A lone tyrosine sits among the many lysines of this site on RelE, a bacterial addiction module toxin. The site is mostly helical, with a short strand along one edge, and the binder is an antibody Fv. All structures and binding effects here come from computation, and none has been measured.

Target sequence: MHRLLFTTQAKKDYEALHGKLKAQVDKGLERICKNPHVGKPLGGELKGSRSERVSSFRIIYRIYEKTVEVLVLVIEHRKSVYGGH

Starting design: VH: EVQLQESGPSLVKPSQTLSLTCSVTGDSLTEFEWSWIRKFPGNKLEYMGYISLLGGTNYHPSLKSRISITRDTSKNQYYLQLNSVTTEDTATYYCASLNGEVWGAGTTVTVSS VL: DIVLTQSPATLSVTPGDSVSLSCRASQSVDDYLHWYQQKSHESPRLLIKYASERMSGIPSRFSGSGSGTDFTLSINSVETEDFGMYFCQQLADDPATFGGGTKLEIK

The predicted pose of the binder on its target:
Amino acid sequence: MHRLLFTTQAKKDYEALHGKLKAQVDKGLERICKNPHVGKPLGGELKGSRSERVSSFRIIYRIYEKTVEVLVLVIEHRKSVYGGH
Amino acid sequence: EVQLQESGPSLVKPSQTLSLTCSVTGDSLTEFEWSWIRKFPGNKLEYMGYISLLGGTNYHPSLKSRISITRDTSKNQYYLQLNSVTTEDTATYYCASLNGEVWGAGTTVTVSS
Amino acid sequence: DIVLTQSPATLSVTPGDSVSLSCRASQSVDDYLHWYQQKSHESPRLLIKYASERMSGIPSRFSGSGSGTDFTLSINSVETEDFGMYFCQQLADDPATFGGGTKLEIK
Repeated sequence: MHRLLFTTQAKKDYEALHGKLKAQVDKGLERICKNPHVGKPLGGELKGSRSERVSSFRIIYRIYEKTVEVLVLVIEHRKSVYGGH
Repeated sequence: EVQLQESGPSLVKPSQTLSLTCSVTGDSLTEFEWSWIRKFPGNKLEYMGYISLLGGTNYHPSLKSRISITRDTSKNQYYLQLNSVTTEDTATYYCASLNGEVWGAGTTVTVSS
Repeated sequence: DIVLTQSPATLSVTPGDSVSLSCRASQSVDDYLHWYQQKSHESPRLLIKYASERMSGIPSRFSGSGSGTDFTLSINSVETEDFGMYFCQQLADDPATFGGGTKLEIK
């Protein structure tokens, strides 16, 4: 299993979670640590990062294979408005 | 390997403040969430509260008026303070990781005159 | 608070027997329920997380099942080292709570 690390922003995001939302994210983090390649690779400015969806949240993270670590960058509630209003 | 060790007094008088220290080795306090749990005579477990990655706290509502969990990241220690103790606070106190995977050995605290 | 009710309070068995321990939640905890063992003079030990995921190093005679409000810890062919207290814990809602425990003792 990979060791879990958090950026300062990810720590803030994680601390805001409570109840079942926190429990759901905790399970998602465990899935990532068991198999870091479960998340979808991201492109653009986030190239080298992956996204794992958990309920209405997504976990953005990077894999460091040499040190066997996962660095969580952000945990965000993702609702996007595409196109017009 | 993460290790936790409780330290503090084994005897506290009623109405005083119980103060315990948990020393953490093998991981940084700021990379995980750390809890205090106690076991009463009669084998009942109570989850007292925890301190989060950024030092925020979450307390059991029944203890909220008397409990404080703090930390010193430079010493890699976190602390329990329980104010205004009574004989009903006599228990074995454990520090543990919030996910329950790592526990200290426990320290027995008796509240008695 | 979510109340966890464990039954029976005590199970008296002979080594080699198979047993089931019950944990019932006052409201749904989905599968956010963990099982601990605590032997005399030891700290609690996490056996099963998320209702059914056995921790590394836990013998395969231990298994967990259930979701929602009804959960079972099963021990197939109890060994002498298994006697002690068993607790369930929920992490679905704050505050986290423990059940009252089941004592597994030799008959």

Binder residues are marked HC (heavy chain) or LC (light chain), and unmarked residues belong to the target. Numbering runs sequentially along each chain rather than following an antibody scheme.

The tyrosine is Y14, and in the starting design HC E33 and HC L53 rest against it. The heavy chain covers the strand and the helix carrying K11 and E15, while the light chain follows the stretch from K20 to K34.

## Variant 1: HC N58L

HC N58, in CDR-H2, only grazes H18. Replacing it with leucine greatly reduces predicted binding, and no reliable pose emerges. So faint a contact does not explain the loss, though the polar side chain may help support the loop.

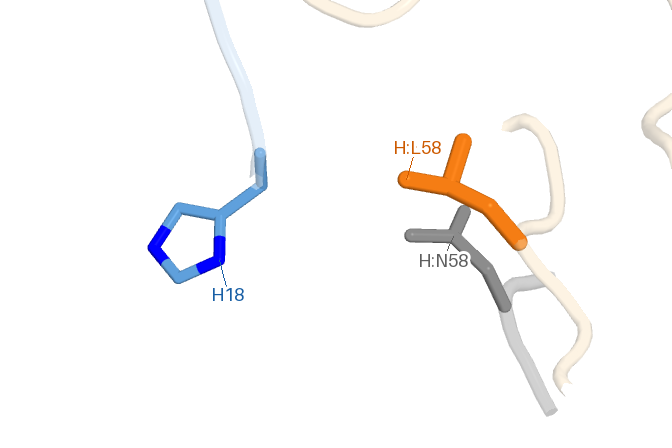
HC N58L near target H18, with the old side chain gray, the new one orange and target residues blue. Dashes in these pictures mark polar contacts in a single prediction; the discussion ignores those that don't recur across predictions.

## Variant 2: LC Y32F

LC Y32, in CDR-L1, lies against A23, Q24 and K27, and this edit removes its hydroxyl. The predicted effect is positive, making this the best design so far. The phenylalanine keeps A23 and Q24 but leaves K27. LC D30 now packs against K20, while HC E33 comes near the like-charged D26. The hydroxyl had no evident hydrogen-bond partner on the target, so a purely nonpolar ring may be easier to bury.

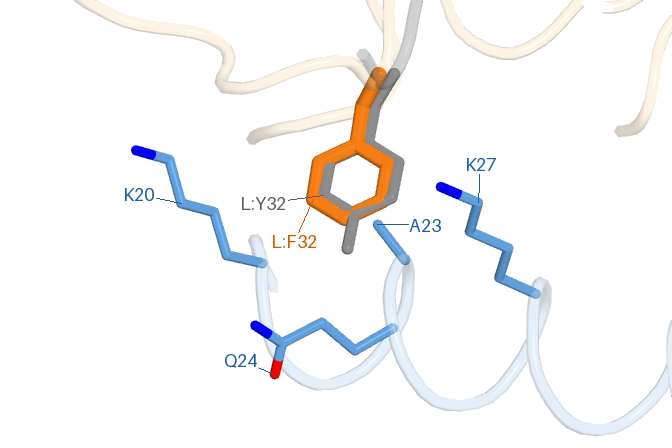
LC Y32F with target K20, A23, Q24 and K27.

## Variant 3: LC Y50L

Leucine replaces LC Y50, a CDR-L2 residue resting on K27. The modelled interaction gets much weaker, and the complex cannot be placed with confidence. A flat ring probably covers the lysine's long hydrocarbon stem better than a branched side chain does.

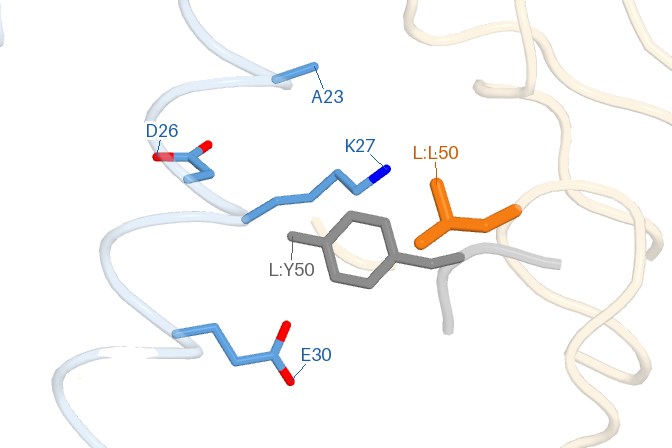
LC Y50L with target A23, D26, K27 and E30.

## Variant 4: HC L53K and LC A92F

HC L53, in CDR-H2, nestles against F6, K11 and Y14. LC A92, in CDR-L3, touches K20 and shares a backbone hydrogen bond with it. Together the edits have a strongly negative predicted effect, leaving no dependable pose. The new lysine could put charge into a greasy patch beside K11, and the phenylalanine could crowd K20, but their effects cannot be separated.

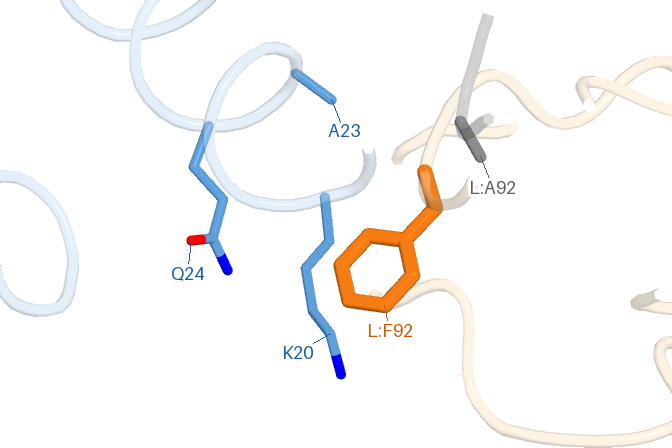
LC A92F with target K20, A23 and Q24.

## Variant 5: LC V29Y and LC A92Q

Both positions are near K20: LC V29 brushes it from CDR-L1, and LC A92 holds its backbone. Predicted binding is sharply reduced, and the pose is uncertain. Both replacements are larger, so either may disturb the loops that surround this lysine.

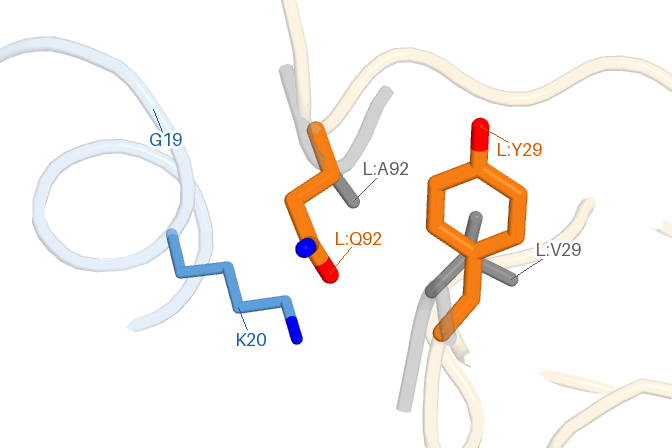
LC A92Q and LC V29Y, laid onto the earlier design's pose, with target G19 and K20.

## Variant 6: HC L53Y

Tyrosine takes the place of the leucine that meets F6, K11 and Y14. The modelled interaction gets weaker. The ring keeps Y14 but trades F6 and K11 for L4. HC D27 loses its salt bridge to R3, and HC T30 and HC E31 lose hydrogen bonds to K11 and F6. New packing by HC Y50 on K22 and LC F32 on K27 does not make up for this. The larger side chain seems to displace CDR-H1.

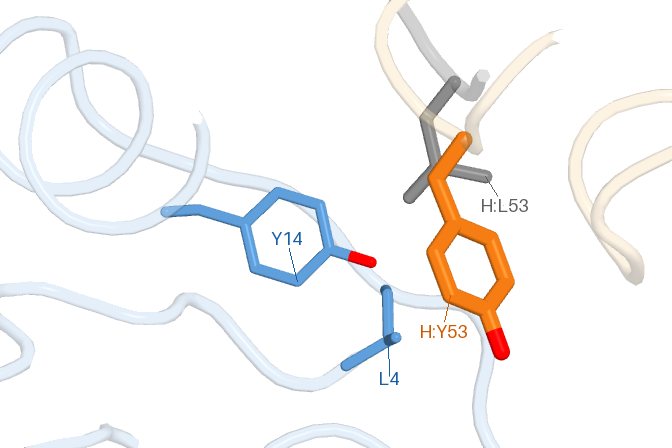
HC L53Y with target L4 and Y14, with the old binder laid onto the new pose.

## Variant 7: LC L91F and LC A92R

In CDR-L3, LC L91 makes glancing contact with A23, next to LC A92 on K20. The predicted effect is heavily negative, with no credible pose. Added bulk, or an arginine beside a lysine, could be responsible. Every replacement of LC A92 has come with a second edit, so a need for alanine is suggested but unproven.

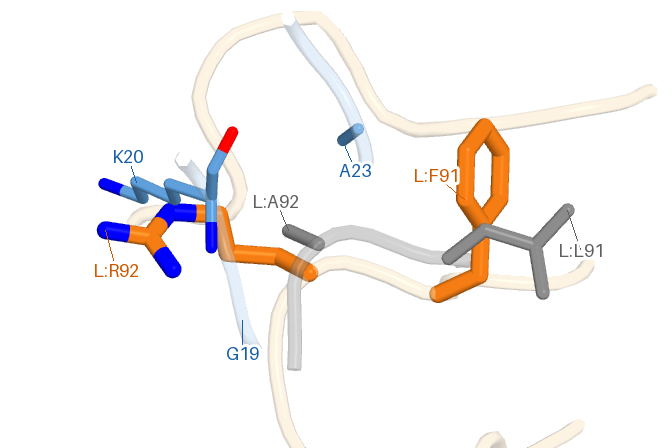
LC A92R and LC L91F, laid onto the earlier design's pose, with target G19, K20 and A23.

## Variant 8: HC L54M and HC N99R

HC L54, in CDR-H2, lies across K11, K12 and E15, while HC N99, in CDR-H3, has no lasting target contact. Predicted binding is improved, and both edits enter the best design so far.

The methionine keeps the old contacts, reaches T8 and adds a backbone hydrogen bond to E15. The arginine hydrogen-bonds to Y14 and packs against D26, forming a salt bridge. HC E33 no longer sits close to D26, LC F32 regains K27, and LC K49 stops packing on E30. A flexible chain along the helix and a positive partner for D26 are both plausible gains, but neither is tested alone.

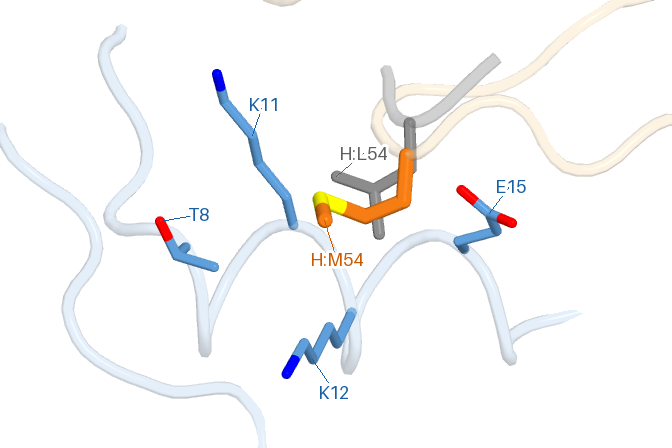
HC L54M with target T8, K11, K12 and E15.

## Variant 9: HC L98Y

HC L98, in CDR-H3, scarcely reaches K22. With tyrosine here the modelled interaction gets stronger, and the edit is carried forward. The ring packs against K22, probably turning a near miss into useful cover for the lysine's stem.

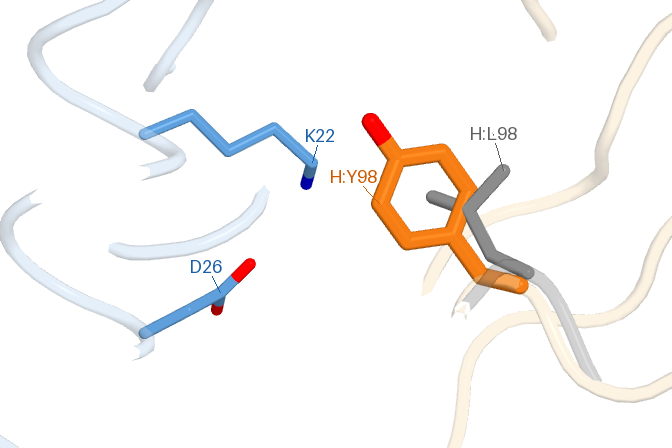
HC L98Y with target K22 and D26.

## Variant 10: HC L53W

HC L53, still against F6, K11 and Y14, becomes tryptophan. The predicted effect is negative. The indole keeps those partners, and HC L29 and HC F32 gain contacts with the strand at R3 and L4. However, HC T30 loses its hydrogen bonds to K11, and HC E31 leaves L5. As with tyrosine, extra bulk appears to push CDR-H1 out of its favored position.

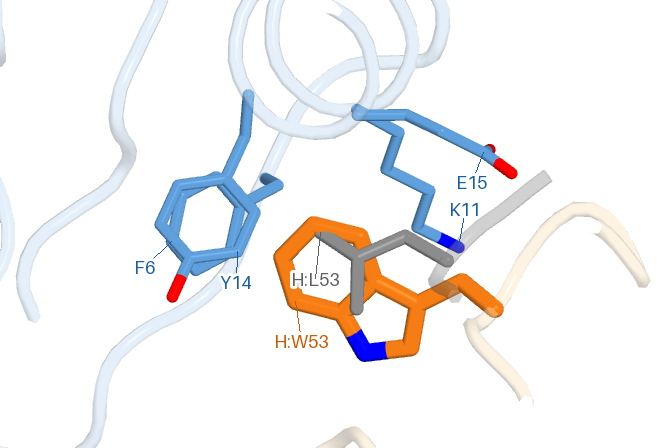
HC L53W with target F6, K11, Y14 and E15.

## Variant 11: LC F32I

LC F32 now spans K20, A23, Q24 and K27. Isoleucine leaves predicted binding essentially unchanged, so phenylalanine stays. The smaller side chain touches only K20 and A23, which suggests that nonpolar cover there matters more than an aromatic ring.

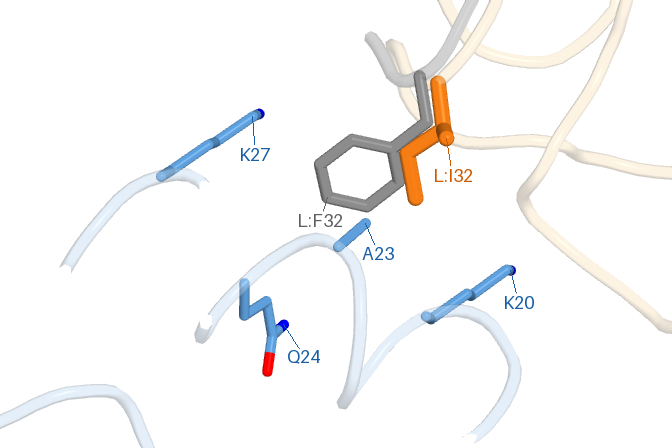
LC F32I with target K20, A23, Q24 and K27.

## Variant 12: LC Y50A

This edit trims away the ring of LC Y50, which at this stage covers K27 and E30. Predicted binding is reduced. Alanine makes no steady contact, and packing on L5 and T8 is also lost at the far end of the interface, although HC E101 moves clear of the like-charged E30. Both replacements point to a useful ring, but the contacts do not explain why leucine fares worse than alanine.

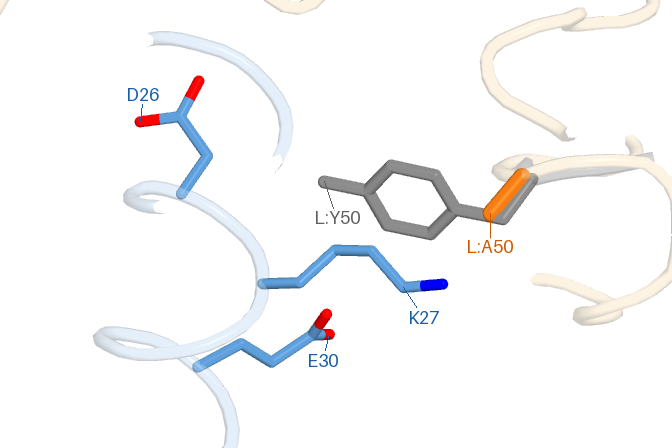
LC Y50A with target D26, K27 and E30.

## Variant 13: HC E31N

HC E31, in CDR-H1, packs on L5, hydrogen-bonds to the F6 backbone and forms a salt bridge with K11. The predicted effect of asparagine is about neutral, and glutamate is retained. The new side chain merely skims R3, L5, F6 and K11. The glutamate's bonds may do little more than repay the cost of taking its charge out of water.

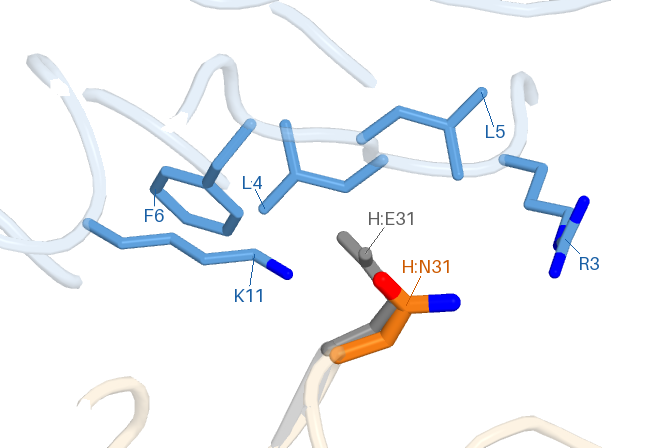
HC E31N with target R3, L4, L5, F6 and K11.

## Variant 14: HC E31N and LC E53T

The same edit at HC E31 is paired with one at LC E53, a CDR-L2 residue that bridges to K34 but sits near the like-charged E30. The modelled interaction stays about as strong, and neither edit is kept. Asparagine again makes only faint contacts, and threonine has no stable partner. Losing an attraction and a repulsion together may roughly cancel.

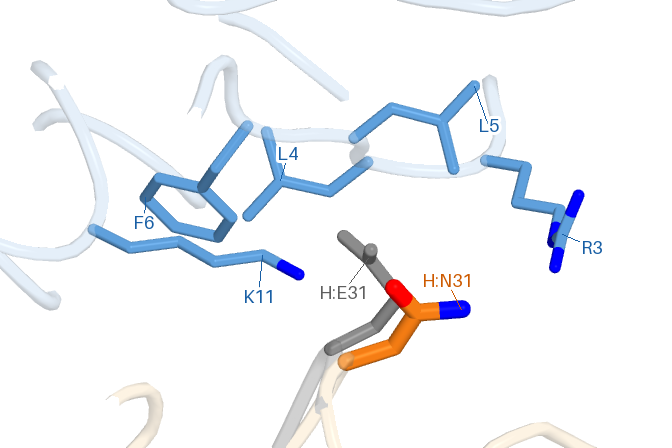
HC E31N with target R3, L4, L5, F6 and K11.

## Variant 15: HC G55R and LC D31Y

HC G55, in CDR-H2, is just within reach of E15, and LC D31, in CDR-L1, forms a salt bridge with K27. Predicted binding falls steeply. The pose shifts, the arginine still only grazes E15, the tyrosine finds no steady contact, and HC M54 slips off T8. The lost salt bridge, the lost flexibility of glycine or both could be the cause.

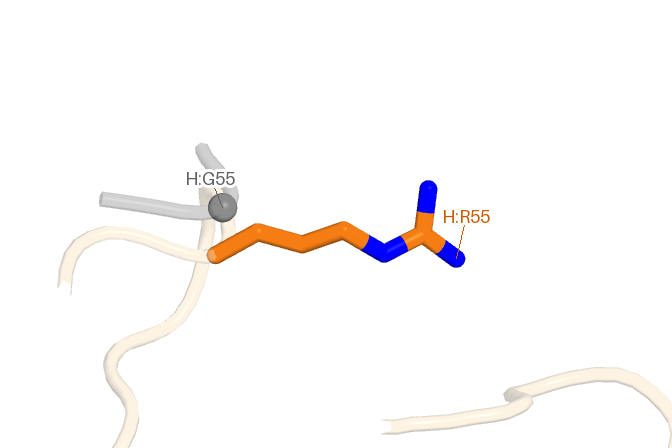
HC G55R, with no target residue close enough to be drawn.

## Variant 16: HC E31Y and LC F32Q

These edits change HC E31, which meets L5, F6 and K11, and LC F32, which covers K20, A23, Q24 and K27. The modelled interaction gets far weaker, and no trustworthy pose remains. Each position has tolerated another substitution, but a bulky ring by the strand or a polar amide over A23 may be harder to accommodate.

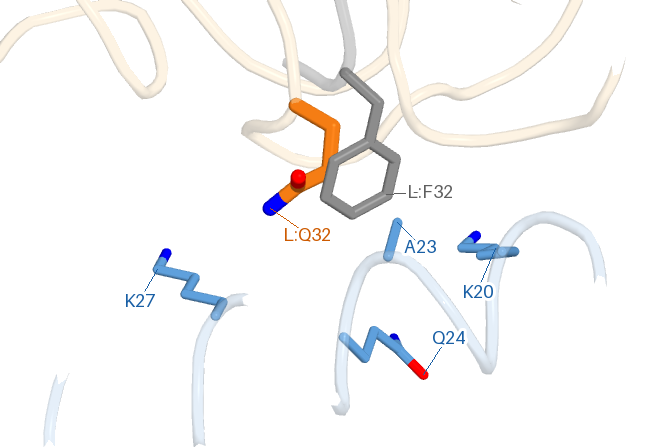
LC F32Q with target K20, A23, Q24 and K27.

## Variant 17: HC G56K

HC G56, in CDR-H2, hydrogen-bonds to E15 through its backbone. Lysine here has a negative predicted effect. It keeps that bond and packs on E15 without forming a salt bridge. HC S52 gains a hydrogen bond to E15, but HC M54 loses its own, along with its contact with T8. A side chain here seems to rearrange the loop at the methionine's expense.

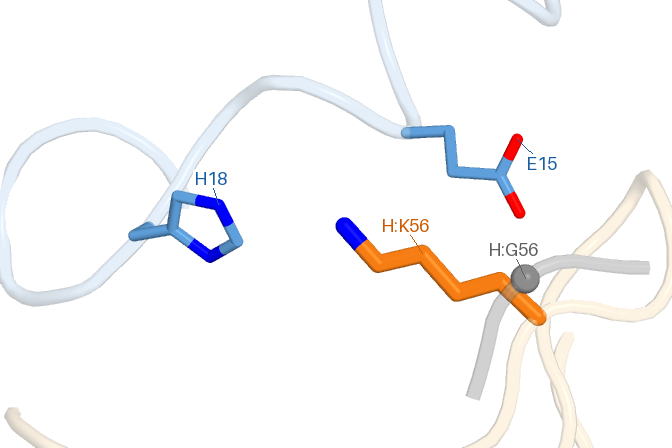
HC G56K with target E15 and H18.

## The resulting design

The best design overall is variant 9, which carries LC Y32F, HC L54M, HC N99R and HC L98Y. Its predicted binding is greatly improved over the start, and its interface is modelled with confidence.

Final design: VH: EVQLQESGPSLVKPSQTLSLTCSVTGDSLTEFEWSWIRKFPGNKLEYMGYISLMGGTNYHPSLKSRISITRDTSKNQYYLQLNSVTTEDTATYYCASYRGEVWGAGTTVTVSS VL: DIVLTQSPATLSVTPGDSVSLSCRASQSVDDFLHWYQQKSHESPRLLIKYASERMSGIPSRFSGSGSGTDFTLSINSVETEDFGMYFCQQLADDPATFGGGTKLEIK

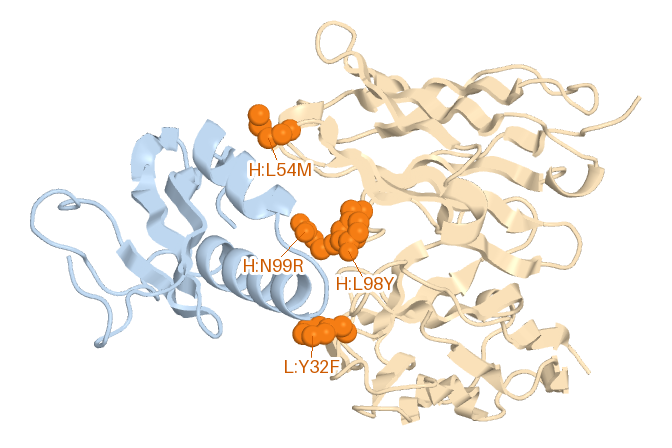
The whole final complex, with the target pale blue, the binder pale orange and side chains that differ from the start as orange spheres.

## What this target wants

The predictions favor nonpolar cover for the stems of the target's lysines, with charged partners around them. Tyrosine suits HC 98 against K22 and LC 50 against K27 and E30. LC 32 does well with phenylalanine or isoleucine over K20 and A23. The patch formed by F6, K11 and Y14 prefers leucine at HC 53 to larger rings. Methionine at HC 54 along the helix and arginine at HC 99 beside D26 are favored as a pair.

The final model also keeps HC D27, HC E33, LC D30 and LC D31 opposite R3, K22, K20 and K27, though none is tested alone. The salt bridges from HC E31 and LC E53 appear dispensable.

The predictions argue against leucine at HC 58, lysine at HC 56 and removal of the ring at LC 50. Less certainly, because the evidence comes from paired edits, they favor keeping glycine at HC 55 and avoiding extra bulk at LC 29, LC 91 and LC 92, where the light chain closes around K20 and A23.